# Designing a minibinder against a PqqD family protein

The target is the PqqD family protein of the HPr-rel-A system from Plasticicumulans lactativorans.

Target sequence: MVATSARGCWRINPTCILHWRHWDEGYVLFDAASGLTHALNVIGAVCLETLAAGSRDEAELAAAVRHELDLGPDELSAGELHLLLARFDELGLAEPVSA

Starting binder: RKNKYRNITLIFEATPDKLTRSVSVDGKEPESIEFPASLIFDGSDVTTDDPKSTASLSEDGLTATVNLRFDDREGVQPVRPRLKKPKPQ

Computed backbone of the complex, before any changes:
Amino acid sequence: MVATSARGCWRINPTCILHWRHWDEGYVLFDAASGLTHALNVIGAVCLETLAAGSRDEAELAAAVRHELDLGPDELSAGELHLLLARFDELGLAEPVSA
Amino acid sequence: RKNKYRNITLIFEATPDKLTRSVSVDGKEPESIEFPASLIFDGSDVTTDDPKSTASLSEDGLTATVNLRFDDREGVQPVRPRLKKPKPQ
Repeated sequence: MVATSARGCWRINPTCILHWRHWDEGYVLFDAASGLTHALNVIGAVCLETLAAGSRDEAELAAAVRHELDLGPDELSAGELHLLLARFDELGLAEPVSA
Repeated sequence: RKNKYRNITLIFEATPDKLTRSVSVDGKEPESIEFPASLIFDGSDVTTDDPKSTASLSEDGLTATVNLRFDDREGVQPVRPRLKKPKPQ
């Protein structure tokens, strides 16, 4: 427990009813529960798809996204991922999971 | 890639029993999706604060058009307009 203080696990918000559409150069997501549409880049899309497969802590999520997209650490920092997750929470797409 | 922005055009058409959303990215051929919903536009959300994006509502109030300059460095951006169920009357 003590090794990972301040990090939390994240999951897809279970109230969402998500409809994914990938067009040529864009990712568009409709959440039928909220009535909101969201535009995502490839990092955002892979992040949410990874969470849909199971909850992750932030370090695991960053590693999975970097691996999937062949990214270096400078291409997705831990801070950038945290801000993205906070945005997902703000928009009702993802939420932290308390132990 | 060199291009930091994508141009996304969304056209939302609302009727009492369905919503149709057409999506076009960078001027390419649009694709349409129908959602079975009695939804209306939240009039306060058929605008944009982004000077590079536009949003408008038709005179009859049933069609909203959004031209979004999506920054490809942003992981997620909400797209106006927002939809909600009609108020009971």

All structures and binding changes described here are computed predictions, not measurements.

## Around target N41 and F30

The first candidate, R73->F, scores below the starting design, which remains the incumbent. The binder's R73 sits in a loop and only grazes target N41. With phenylalanine there, the complex cannot be modelled reliably, a result that so light a contact does not explain.

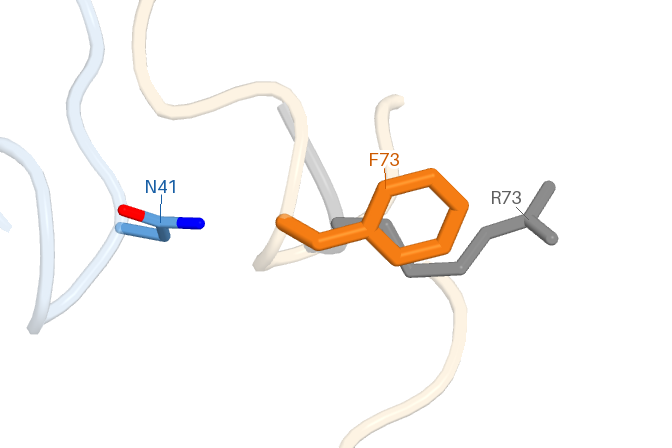
R73->F near target N41, overlaid on the earlier pose, with the old side chain gray, the new one orange and target residues blue. Only one of the repeated predictions is pictured each time, with dashes for its possible hydrogen bonds; some don't hold up in repeat predictions, and the text doesn't count them.

F35->W/L68->N scores about level with the incumbent and is not kept. On the binder's third strand, tryptophan rests against target F30 as phenylalanine did, suggesting room for a larger ring. On the sixth, asparagine gives up leucine's faint contact with target A39.

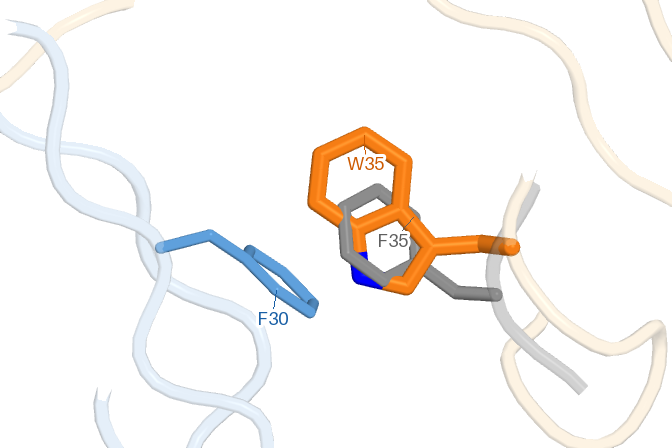
F35->W beside target F30.

V25->A/F35->W/F70->L/L83->D brings a predicted loss, with no reliable binding arrangement. In the incumbent, V25 touches target W23, F70 covers target A39, L40 and N41, and L83 brushes target S34 and G35. Since W35 was tolerated in the previous candidate, trimming V25 and F70 is a plausible cause, though neither is tested alone.

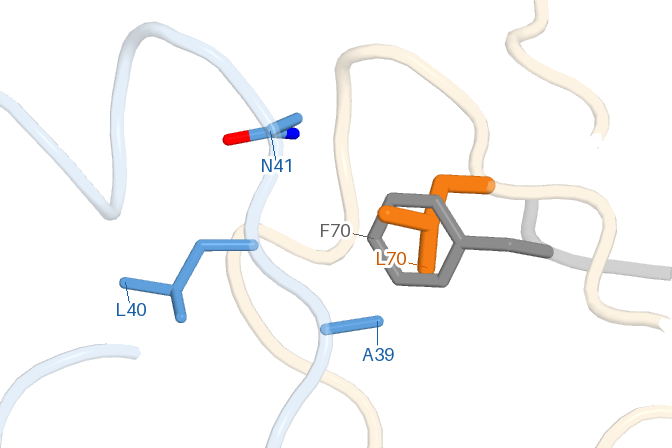
F70->L with target A39, L40 and N41.

The calculation disfavors L10->P/D26->V/E31->K/F35->H, and the binder's placement becomes uncertain. Binder D26 and E31 had no lasting target contact. Proline may disturb the first strand, where L10 grazed target T37, and histidine offers target F30 a more polar partner, but the effects cannot be separated.

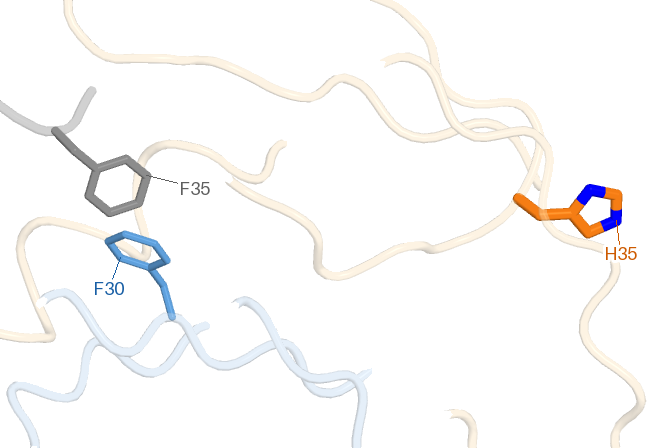
F35->H by target F30, overlaid on the earlier pose.

## The hydrophobic pocket and the binder's sheet

V76->D scores below the incumbent. The valine, on the binder's seventh strand, nestles among target H38, L40, F88 and L91. Aspartate yields no dependable complex, probably because burying a charge in this largely hydrophobic pocket is costly.

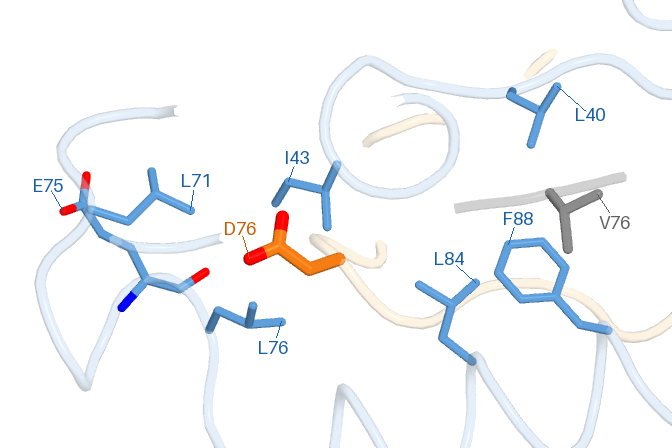
V76->D overlaid on the earlier pose, with target residues including L40, L84 and F88.

With R73->A/V76->I, the modelled interface improves, and this candidate becomes the incumbent. Isoleucine keeps valine's partners and also reaches target R87, while alanine drops the light touch on target N41. Binder F41 now meets target S34 and G35, although E74 loses its backbone hydrogen bond to target N41. Fuller occupation of the pocket is a reasonable explanation, but the mutations share the credit.

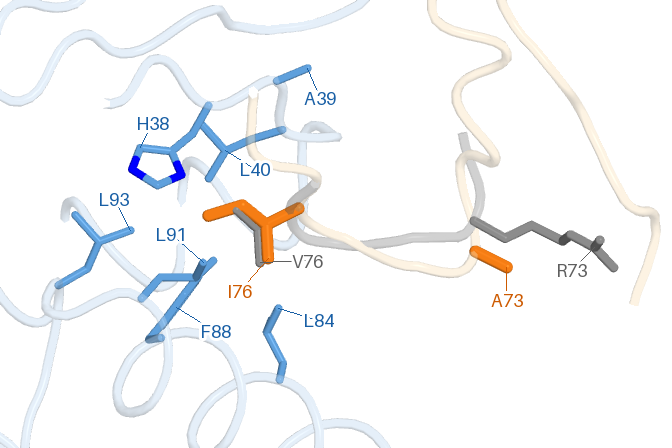
V76->I, from R73->A/V76->I, with target residues including H38, L40, F88 and L91.

F35->L gives a predicted loss. The binder's phenylalanine lies against target H19 and F30, and with leucine no trustworthy pose emerges. In this sequence context, the smaller side chain may cover those rings less well.

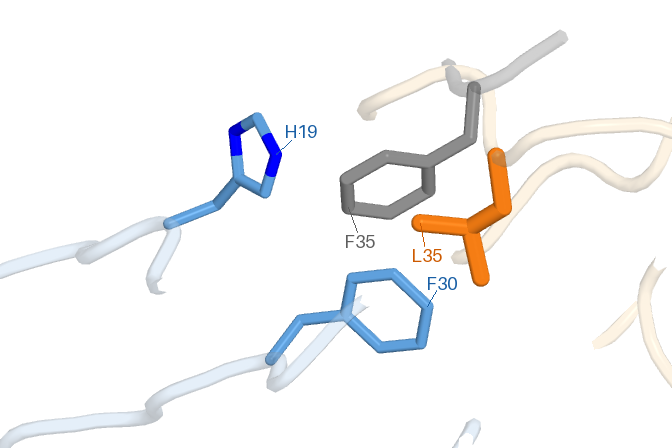
F35->L with target H19 and F30.

R6->D is disfavored by the calculation. Arginine on the binder's first strand skims target E25; aspartate holds no lasting contact, and the binder shifts. Repulsion from the acidic target D24 and E25 could be responsible.

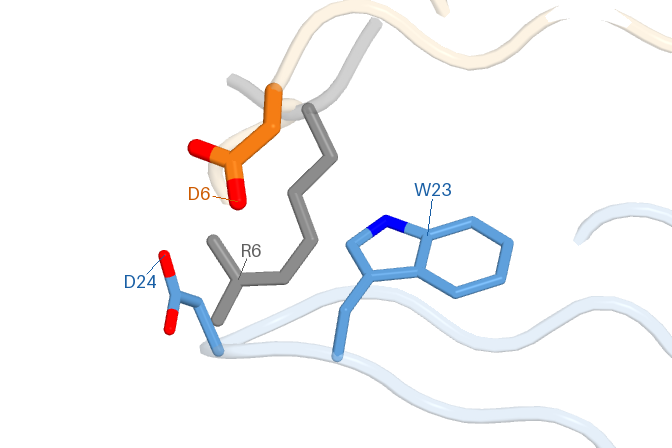
R6->D near target W23 and D24, with the old binder overlaid on the new pose.

Under I76->S, the modelled interface deteriorates sharply and no convincing complex remains. Isoleucine filled the space among target H38, L40, R87, F88 and L91. Serine is small and polar, so it presumably leaves a cavity. Together with the aspartate result, this points to a need for nonpolar bulk.

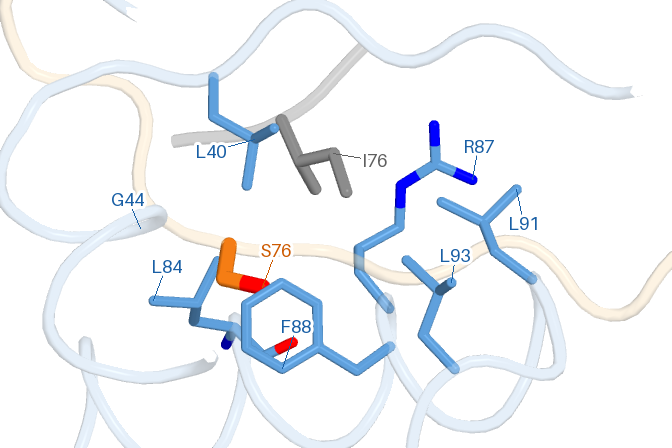
I76->S overlaid on the earlier pose, with target residues including L40, R87, F88 and L91.

## The target's sheet and the loop at G35

R21->I scores above the incumbent and replaces it. On the binder's second strand, arginine leaned on target V28, whereas isoleucine only lightly meets target T37. Neighboring contacts rearrange: binder I33 picks up target V28 as V23 lets go, and F35 reaches target R21. A strand-friendly hydrophobic residue may suit this mostly nonpolar face better than a long charged one, though its own contact explains little.

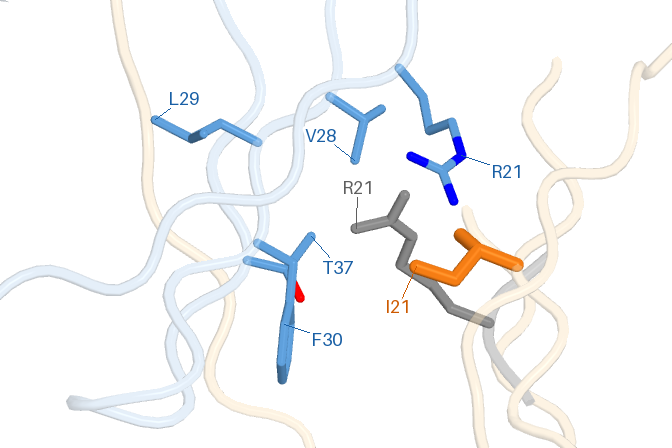
R21->I with target residues including V28, F30 and T37.

E31->K yields a predicted gain and is carried forward. Both side chains lie against target W23 from the binder's third strand. Binder L19 gains contact with target F30 and V23 regains target V28, while a few peripheral contacts lapse. Positive charge may suit the nearby acidic target D24 and E25, although no new salt bridge appears. The earlier loss in a group containing this mutation therefore probably came from its companions.

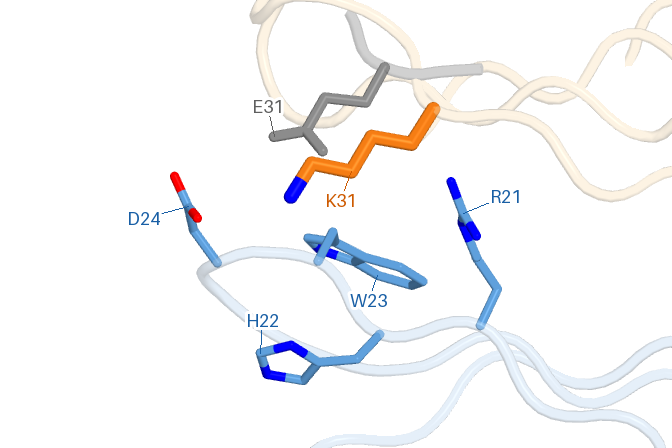
E31->K with target R21, H22, W23 and D24.

R80->L/L83->H scores below the incumbent. Binder R80 had no stable partner, and leucine adds only a faint touch on target T37. Histidine loses the backbone hydrogen bond between binder L83 and target G35, and binder R82 also leaves that glycine. Loosening here may outweigh new hydrogen bonds to target N41 and R87.

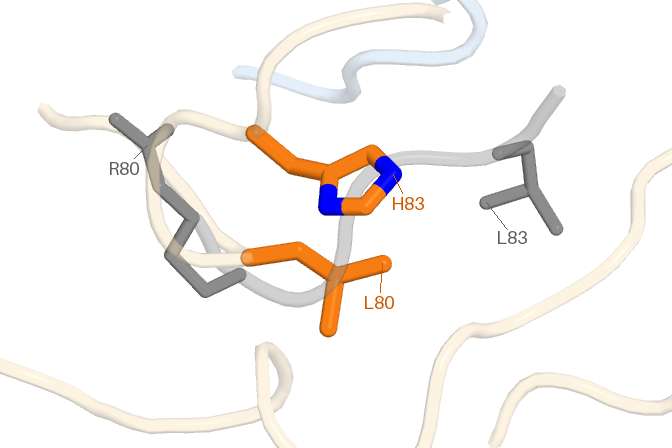
R80->L/L83->H, with the old binder overlaid on the new pose and no target residue close enough to draw.

I21->G/K28->Y/S32->Y/R82->H produces a large predicted loss and cannot be placed with confidence. In the incumbent, I21 has settled against target F30, K28 forms a salt bridge with target E25, and S32 grazes target R21. Binder R82 hydrogen bonds to the backbone of target S34 and lies along G35 and L36. Hydrophobic contact, charge pairing and a hydrogen bond are all put at risk together, so no single cause stands out.

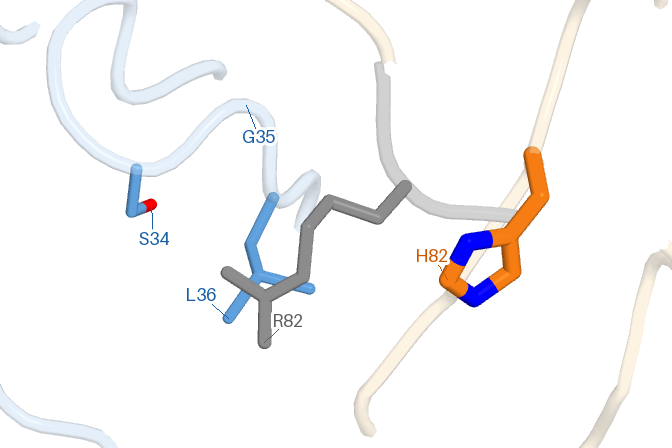
R82->H overlaid on the earlier pose, with target S34, G35 and L36.

The calculation favors L19->Y/F35->L/Q77->S/P81->V, which becomes the incumbent. Each new residue keeps its predecessor's contacts: Y19 with target F30, L35 with target H19 and F30, S77 through its backbone with target A39, and V81 faintly with target G35. Binder F41 gains target A32, S34 and G35, while E74 loses a salt bridge to target R87 and V79 loses its side-chain contacts.

F35->L was disfavored alone in an earlier incumbent, so its effect evidently depends on context. Perhaps Y19 supplies the aromatic surface that leucine lacks, but no candidate isolates this.

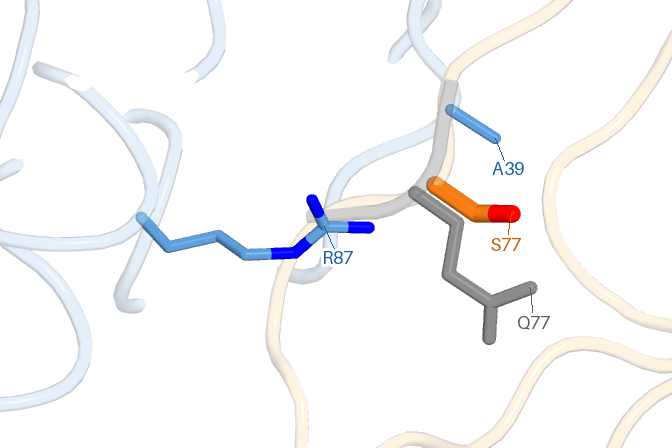
Q77->S with target A39 and R87.

## The pocket and the strand along target T37

For F12->P/I33->A/I76->L/V79->M, the modelled interface deteriorates greatly, leaving no credible pose. In the incumbent, F12 touches target T37, I33 meets target R21 and V28, I76 occupies the pocket, and V79 pairs its backbone with target T37. Proline could disrupt the first strand and alanine removes hydrophobic surface, so this says little about leucine or methionine individually.

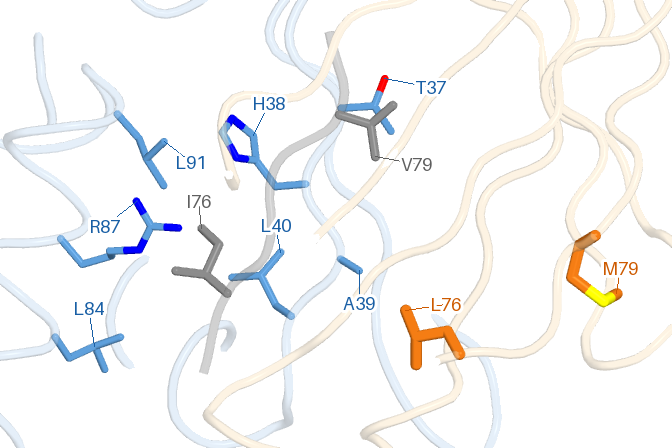
I76->L/V79->M overlaid on the earlier pose, with target residues including T37, H38, L40 and L91.

V23->W/I76->A scores far below the incumbent, and the modelled complex is unreliable. Binder V23 fits against target W23 and V28, where a large ring may be crowded. Alanine probably underfills the pocket around target L40, F88 and L91, echoing serine, though either mutation could contribute.

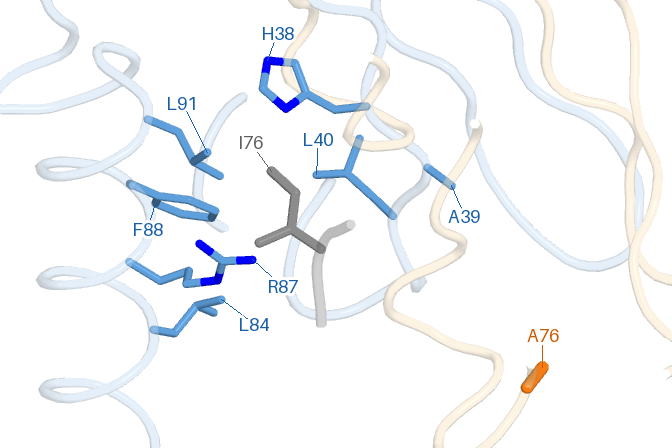
I76->A overlaid on the earlier pose, with target residues including L40, F88 and L91.

V79->L results in a predicted loss. Leucine preserves the backbone hydrogen bond to target T37 and adds side-chain contact with it, and binder E74 recovers its salt bridge to target R87. These contacts do not explain the decline. Valine's branching next to the backbone may simply favor the strand conformation.

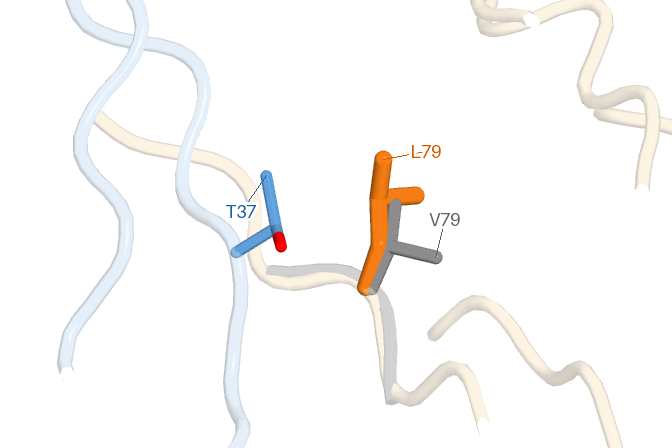
V79->L beside target T37.

V79->K is strongly disfavored. The binder shifts, and the backbone at position 79 pairs with target A39 instead of T37. This brings binder R80 close to the like-charged target R87, while F41 leaves target A32 and S34, and D72 loses its backbone hydrogen bond to target N41. The slipped strand pairing probably accounts for much of the loss.

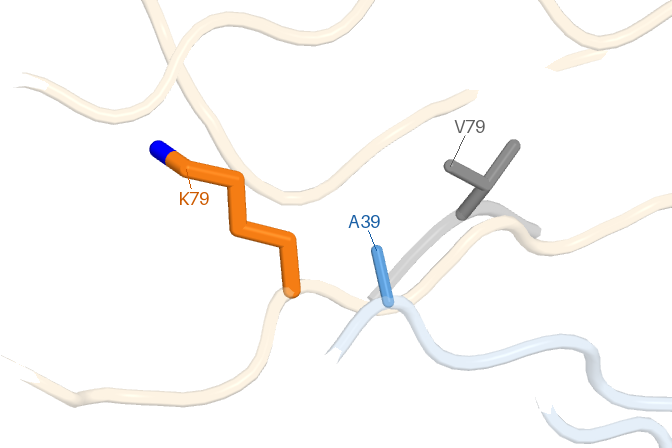
V79->K with target A39, the old binder overlaid on the new pose.

## What the predictions favor

The best design overall scores far above the start and has a confidently modelled interface. It carries L19->Y/R21->I/E31->K/F35->L/R73->A/V76->I/Q77->S/P81->V.

Final binder: RKNKYRNITLIFEATPDKYTISVSVDGKEPKSIELPASLIFDGSDVTTDDPKSTASLSEDGLTATVNLRFDDAEGISPVRVRLKKPKPQ

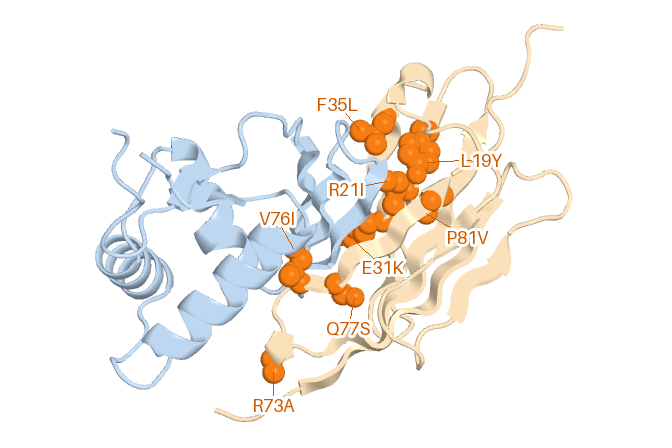
The final complex, with the target pale blue, the binder pale orange and side chains that differ from the start as orange spheres.

The predictions favor a binder whose backbone at positions 75, 77 and 79 pairs with target N41, A39 and T37, with F70 resting alongside. Valine is preferred at 79 over the longer leucine or lysine. Position 76 needs a branched hydrophobic side chain in the pocket of target H38, L40, R87, F88 and L91. Isoleucine appears in the best designs, while aspartate and serine are disfavored.

Across the target's W23, V28 and F30, the calculation favors a mostly hydrophobic binder surface built from positions 19, 21, 23, 25, 33 and 35. Isoleucine scores above arginine at 21, and leucine at 35 is favored only in combination with other changes. Near the target's acidic D24 and E25, positive charge at binder positions 6 and 31 is preferred to negative, and K28 supplies a salt bridge.

The changes to avoid, on these predictions, are small or polar residues in the pocket, acids facing the acidic edge, phenylalanine at binder position 73, and substitutions that shift the strand pairing.